Nanobody edits against ribosomal protein bS20

The target is small ribosomal subunit protein bS20 from the Bacteroidota/Chlorobiota group.

Target sequence: MPLHKSAEKRLRQAARRNERNRARKKELKGVLKNMQKLIDANAAKSEVEAAYKAAVQKLDRLGVKRYIHPNKASRKKAQLTKALNNYTPTAS

Starting nanobody, numbered sequentially along the chain: QLQLVESGGGLVQAGGSMRLSCAASRNILGLDIGWHRQAPGKQRELVAKIDDGGTSYADSVKGRFTISRDNTKNTVYLQMNSLKVEDTAVYYCAAENLLDEWAYWGQGTQVTVSS

This is the structural model for those sequences.
Amino acid sequence: MPLHKSAEKRLRQAARRNERNRARKKELKGVLKNMQKLIDANAAKSEVEAAYKAAVQKLDRLGVKRYIHPNKASRKKAQLTKALNNYTPTAS
Amino acid sequence: QLQLVESGGGLVQAGGSMRLSCAASRNILGLDIGWHRQAPGKQRELVAKIDDGGTSYADSVKGRFTISRDNTKNTVYLQMNSLKVEDTAVYYCAAENLLDEWAYWGQGTQVTVSS
């Protein structure tokens, strides 16, 4: 008979997967929040573009790894691209 | 920092029409913009939303309200027709941030519909 995982082992593995999923969502939220913070602070477009690239890179990686649905990743990337393209820092 | 300013509210007879305006302090292309309303003692509710994919409406206002955008003026409008007393509320213009949160709010404009 092949060896089977115990119910206790499966519960521990599920908990680790859940924690990794939470961590990945938090990382995505962090890069999005950083881009938003720079826009709200009227930062130079080059700074916003750097945050945009970091956010797109994270979305691409999470979509490839299936931590998020690829269609959701694509929709968010389109939103970020429009935000960057339409961003003009205000002179003050 | 995005500032939103509503205008166009006031007193109107039931069955009448009114157009609200929401002027933005910067380019709003690519932002999701929504009109919310809050009647006294009620929770704020989204009544109309516009994004690049189209418009959407609460069931209570479908067919009566129309949201639109003038990109050359960075202004969003809410055309309200066939107004009812239950439409009486403070109307707020709001925009979503990149985290899909309603993060930018105007100060609101009062709409009062009298019978």

All structures and effects on binding described here are computed, not measured.

1. What does Leu98Phe do in the binder's CDR3 loop? Predicted affinity rises. Leucine touches target Met35, Gln36, Gln79 and Leu80; phenylalanine keeps these and also reaches Leu32, Ile39 and Ala83, with the backbone hydrogen bonds to Gln36 and Lys76 intact. The larger ring probably fills this mostly nonpolar patch between helices more fully. This candidate becomes the parent sequence.

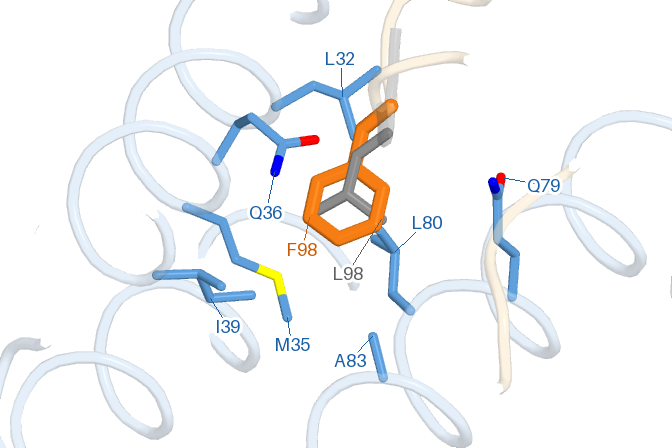
Leu98Phe, with the old side chain in gray, the new one in orange, and target residues including Leu32, Ile39 and Ala83 in blue. Each close-up shows one of several predicted models, with close polar atoms joined by dashes; the description keeps to bonds found in a majority of the models.

2. Does Gly30Ala in CDR1 make a difference? Computed binding is about level. The backbone still hydrogen-bonds to target Gln79, and the added methyl meets Lys82 and Ala83 without evident benefit. The parent sequence keeps glycine.

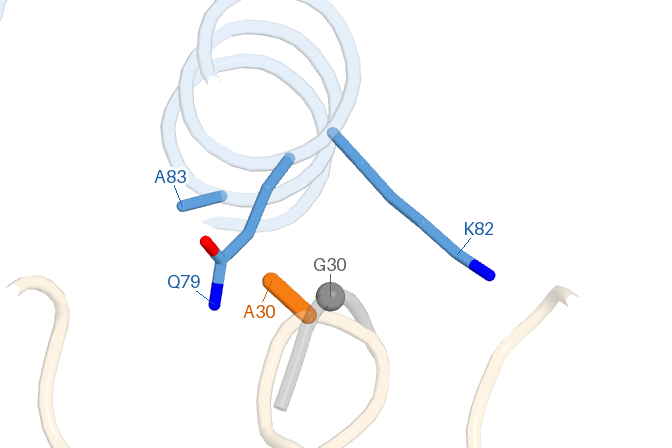
Gly30Ala beside target Gln79, Lys82 and Ala83.

3. How does Asn97Tyr+Phe98Leu fare in CDR3? It ranks far lower and is set aside. Asn97 touches target Gln36, while tyrosine adds Ile39, Ala83 and a backbone hydrogen bond to Gln79. Leucine at 98, however, gives up target Leu32, Ile39, Gln79 and Ala83. A ring next door apparently cannot replace Phe98, though either edit may contribute to the loss.

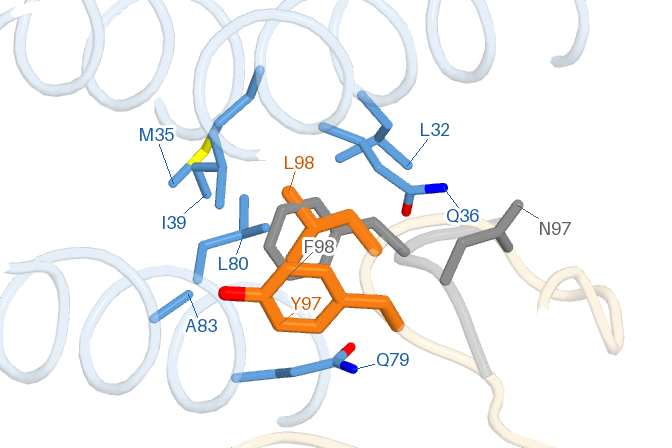
Asn97Tyr+Phe98Leu among target Leu32, Gln36, Ile39 and Ala83.

4. What follows from Phe98Trp+Tyr104Ala, both in CDR3? Predicted affinity falls sharply, and the candidate cannot be placed reliably on the target. Tryptophan may be too bulky for the phenylalanine site, and alanine cannot make Tyr104's hydrogen bonds to target Gln36 and Asp40. The effects cannot be separated, and neither edit is kept.

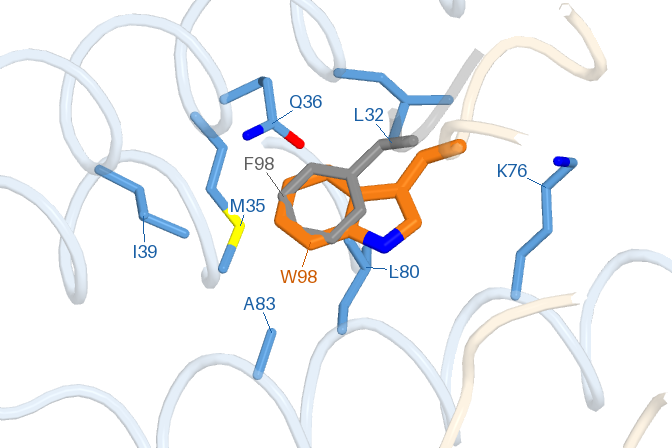
Phe98Trp with target Leu32, Met35, Ile39 and Leu80.

5. And Tyr104Lys on its own? It scores far below the parent sequence and is dropped. Tyrosine hydrogen-bonds to target Gln36 and Asp40 and rests against the latter. Lysine might seem a natural partner for that aspartate, yet it makes no lasting contact, suggesting that a hydroxyl held on a rigid ring suits this spot better than a flexible charge.

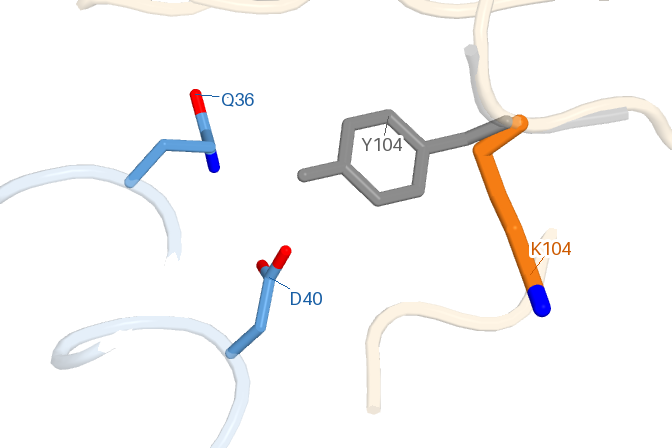
Tyr104Lys near target Gln36 and Asp40.

6. Where does Asp52Tyr+Phe98Gln, spanning CDR2 and CDR3, rank? Far lower, so the parent sequence stands. With no dependable model of the complex, the reasons are tentative: tyrosine lacks the charge for Asp52's salt bridge to target Lys82, and glutamine brings a polar amide to the nonpolar surface that Phe98 covers.

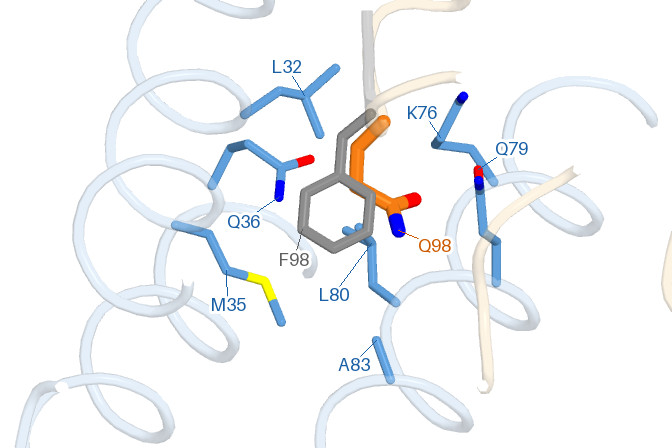
Phe98Gln laid onto the parent sequence's pose, with target Leu32, Met35 and Leu80.

7. What if Phe98Ser+Leu99Phe moves the ring one step along CDR3? Computed binding goes down steeply, and the binding geometry is uncertain. Serine is probably too small and polar to replace Phe98, while the new ring takes a position that faces target Lys29 and Leu32 in the parent sequence. Both edits are discarded.

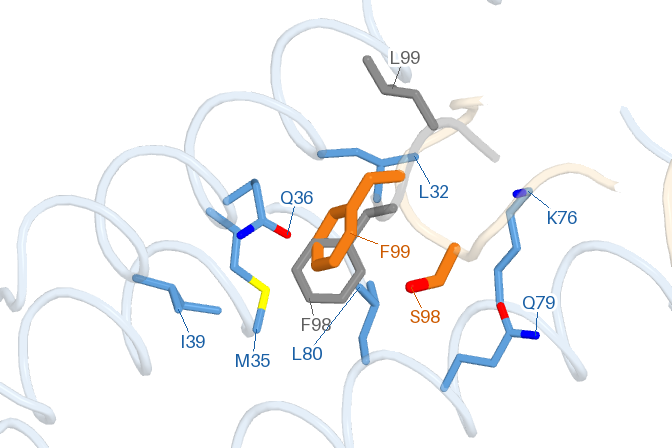
Phe98Ser+Leu99Phe with target Leu32, Met35, Ile39 and Leu80.

8. How does Asn97Ser+Phe98Gln compare? The pair is expected to reduce affinity greatly and is not kept. No trustworthy bound structure emerges. Serine may weaken Asn97's contact with target Gln36, and losing the ring at 98 is again a plausible, though not isolated, cause.

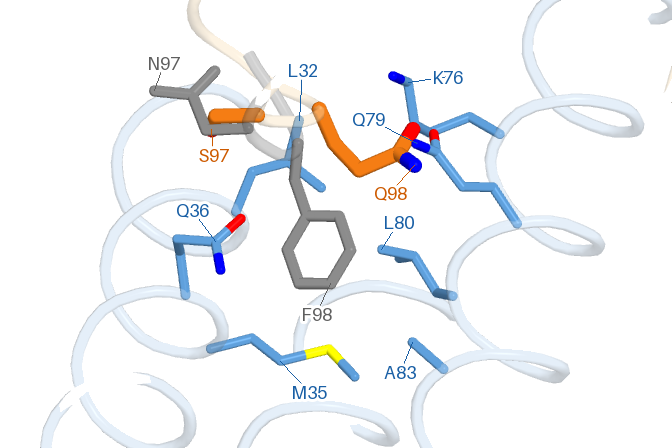
Asn97Ser+Phe98Gln laid onto the parent sequence's pose, with target Met35, Gln36 and Leu80.

9. What comes of Gly30Ala+Leu99Asn? This candidate ranks higher and becomes the parent sequence. Like leucine, Asn99 lies against target Lys29 and Leu32, but it also hydrogen-bonds to the Lys29 backbone, and binder Glu101 gains a salt bridge to that lysine. Ala30 again meets target Lys82 and Ala83, while binder Leu29 leaves Lys82. Since Gly30Ala alone is neutral, the gain probably comes from Asn99, possibly in concert with alanine.

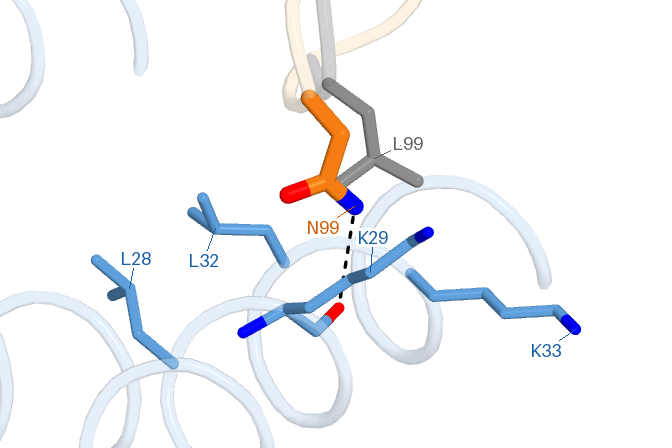
Leu99Asn beside target Leu28, Lys29, Leu32 and Lys33.

10. What is the effect of Phe98Leu alone in this setting? Predicted affinity falls, so Phe98 stays. Leucine retains the backbone hydrogen bonds but loses target Leu32, Ile39, Gln79 and Ala83, and binder Ala30 loses its bond to Gln79. This mirrors candidate 1 and supports the value of the ring's reach.

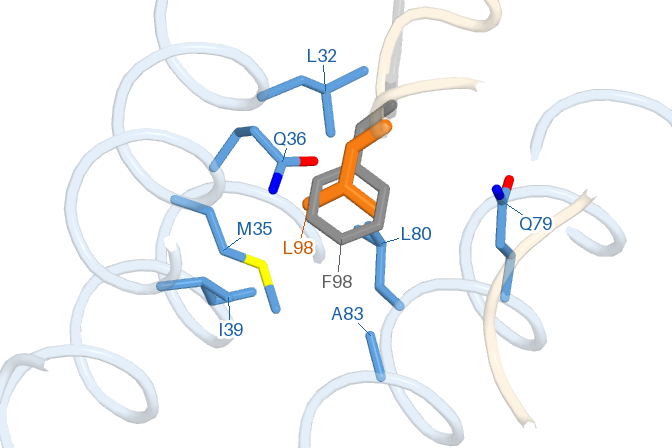
Phe98Leu among target Leu32, Ile39, Gln79 and Ala83.

11. How does CDR1 respond to Ala30Ile+Leu31Thr? The candidate scores below the parent sequence and is set aside. Ile30 still touches target Lys82 and Ala83 but lacks the backbone bond to Gln79. Thr31 loses leucine's faint contact with target Gln36 and Gln79, and binder Phe98 also parts from Gln79. The two beta-branched side chains may shift the loop.

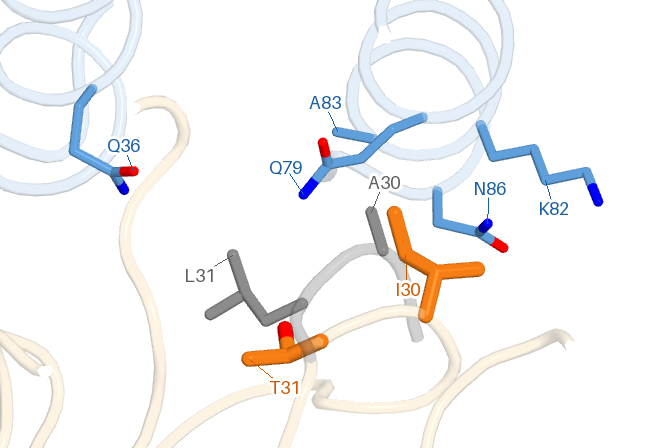
Ala30Ile+Leu31Thr with target Gln36, Gln79, Lys82 and Ala83.

12. What about Leu29Val+Asp32Pro in the same loop? Computed binding goes up, and both edits enter the parent sequence. Binder Leu29 touches target Asn86, whereas valine touches Lys82 as well. Proline, like the aspartate it replaces, only grazes target Gln79. Valine's fit, a stiffer loop or the removal of a charge could each contribute.

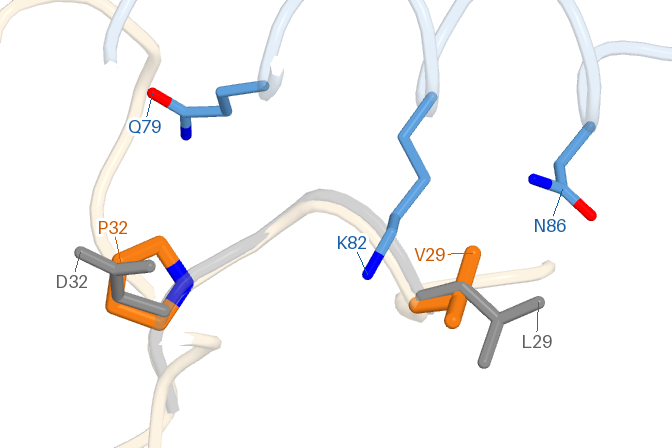
Leu29Val+Asp32Pro near target Gln79, Lys82 and Asn86.

13. What does Phe98His+Asp100Glu do in CDR3? It ranks far lower, gives no reliable bound arrangement and is dropped. Histidine is aromatic but smaller and more polar than phenylalanine, so it may suit the nonpolar patch poorly. Glutamate keeps the charge of Asp100, though its length could disturb the salt bridge to target Lys76.

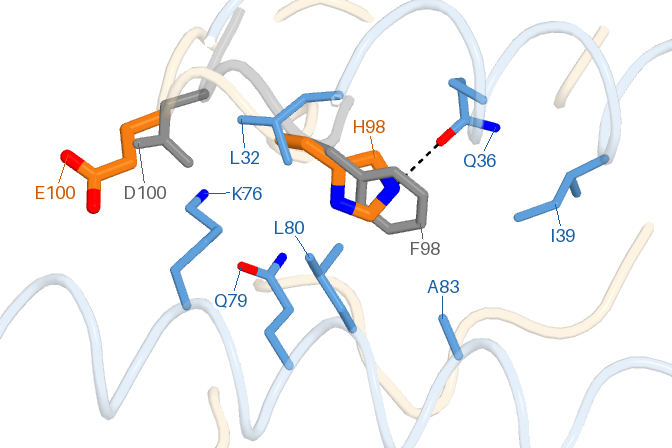
Phe98His+Asp100Glu with target Leu32, Ile39, Lys76 and Leu80.

14. How does Asn99Leu+Tyr104Lys turn out? It is expected to reduce affinity, and the parent sequence stands. Target Lys29 loses both its hydrogen bond from Asn99 and its salt bridge with binder Glu101, while Lys104 fails to replace tyrosine's contacts with target Gln36 and Asp40. The contacts do not explain why the drop is milder than in candidate 5.

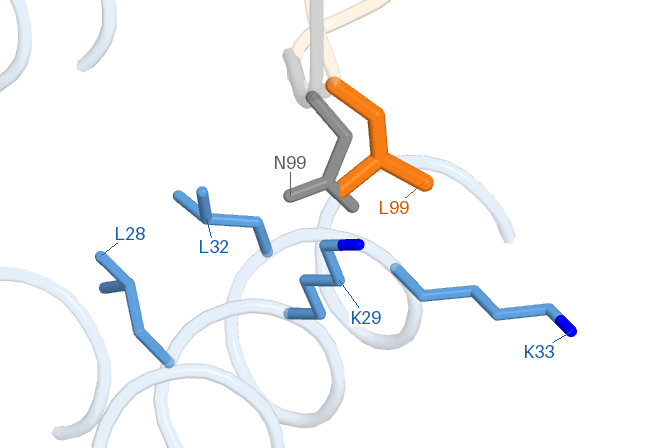
Asn99Leu beside target Lys29, Leu32 and Lys33.

15. Does Pro32Val in CDR1 alter the ranking? Hardly at all, and proline is retained. Either residue just brushes target Gln79, and new contacts from binder Asn27 to target Asn86 and binder Asp52 to target Lys82 bring no clear gain. Proline's particular rigidity therefore seems unnecessary.

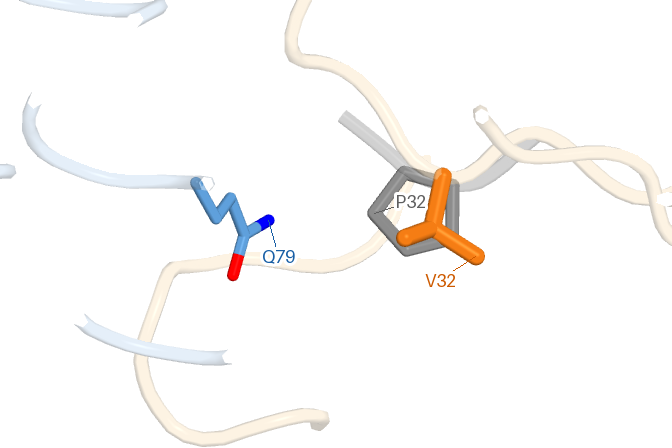
Pro32Val near target Gln79.

16. What happens when Phe98Leu+Asn99Leu restores the starting CDR3? Computed binding goes down, so neither edit is kept. Position 98 loses target Leu32, Ile39 and Ala83, and the hydrogen bond and salt bridge to target Lys29 disappear, as does binder Ala30's bond to Gln79. Added contacts with target Lys33 and Lys82 apparently do not compensate.

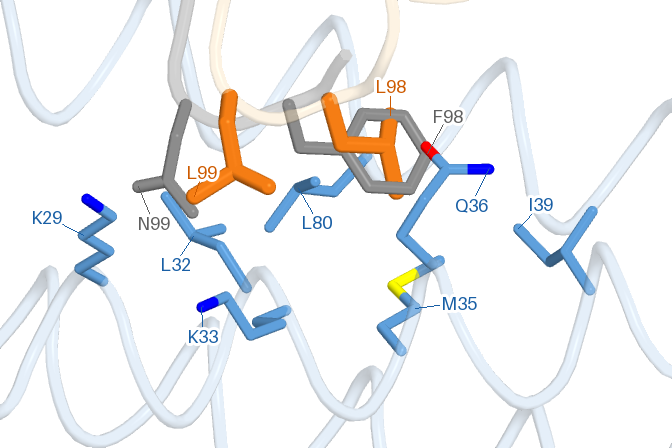
Phe98Leu+Asn99Leu with target Lys29, Leu32, Lys33 and Ile39.

17. Where does Asn27Gln in CDR1 land? It scores about even with the parent sequence and is not adopted. The longer amide turns a glancing contact with target Asn86 into a fuller one, perhaps too peripheral to matter.

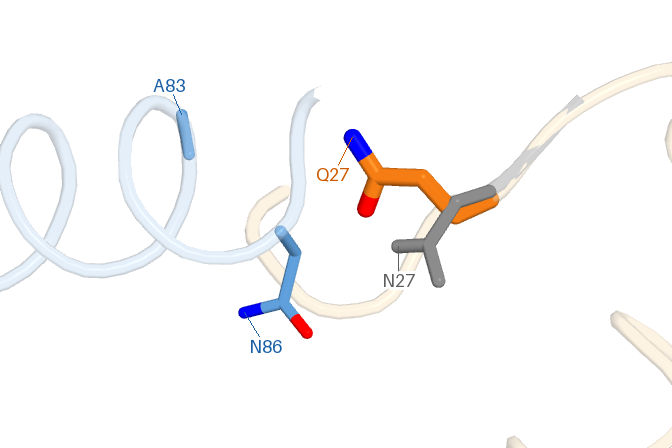
Asn27Gln beside target Ala83 and Asn86.

18. What does Asp100Leu do in CDR3? Predicted affinity is essentially unchanged, and aspartate stays. Its salt bridge to target Lys76 gives way to a faint touch from leucine. The ion pair may be worth little, as is common where water competes for the charges.

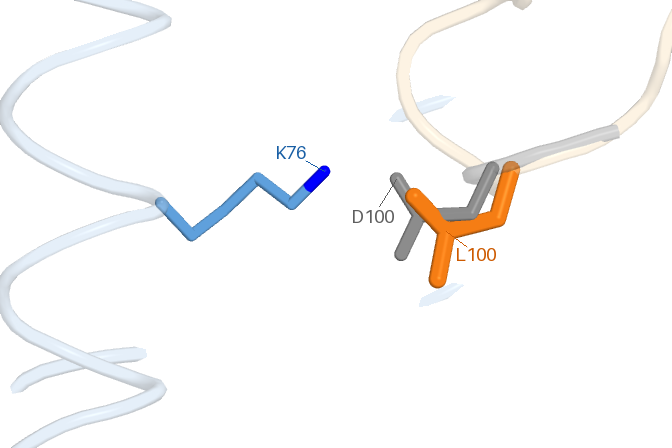
Asp100Leu beside target Lys76.

The best design overall is candidate 12, which carries Leu29Val+Gly30Ala+Asp32Pro+Leu98Phe+Leu99Asn. It ranks far higher than the starting nanobody, and its interface is predicted with confidence.

Final sequence: QLQLVESGGGLVQAGGSMRLSCAASRNIVALPIGWHRQAPGKQRELVAKIDDGGTSYADSVKGRFTISRDNTKNTVYLQMNSLKVEDTAVYYCAAENFNDEWAYWGQGTQVTVSS

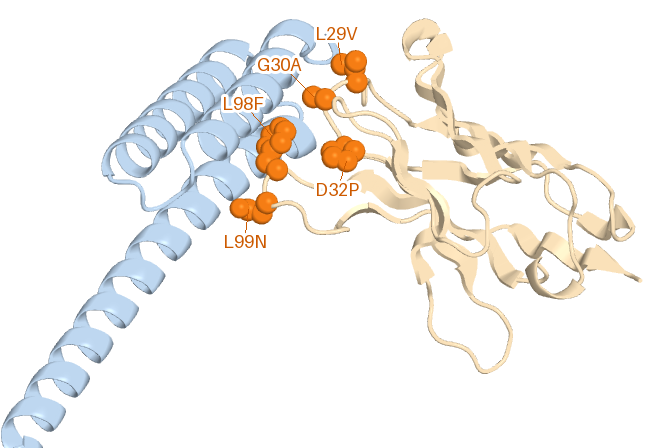
The whole final complex, with the target in pale blue, the binder in pale orange and side chains that differ from the start as orange spheres.

Against this target, the predictions favor a CDR3 that sets phenylalanine at 98 into the helical patch around target Leu32, Met35, Ile39, Leu80 and Ala83. Beside it they favor hydrogen-bonding side chains: Asn99 for the backbone of target Lys29, and Tyr104 for target Gln36 and Asp40. In CDR1, compact Val29 and Ala30 fit along target Lys82, Ala83 and Asn86, although neither is shown to help alone. Binder positions 27, 32 and 100 tolerate the single edits tried.

The predictions argue against leucine at 98, lysine at 104 and the Ala30Ile+Leu31Thr pair. Tryptophan and polar residues at 98 also look risky: every candidate carrying one ranks far lower, though always alongside a second edit.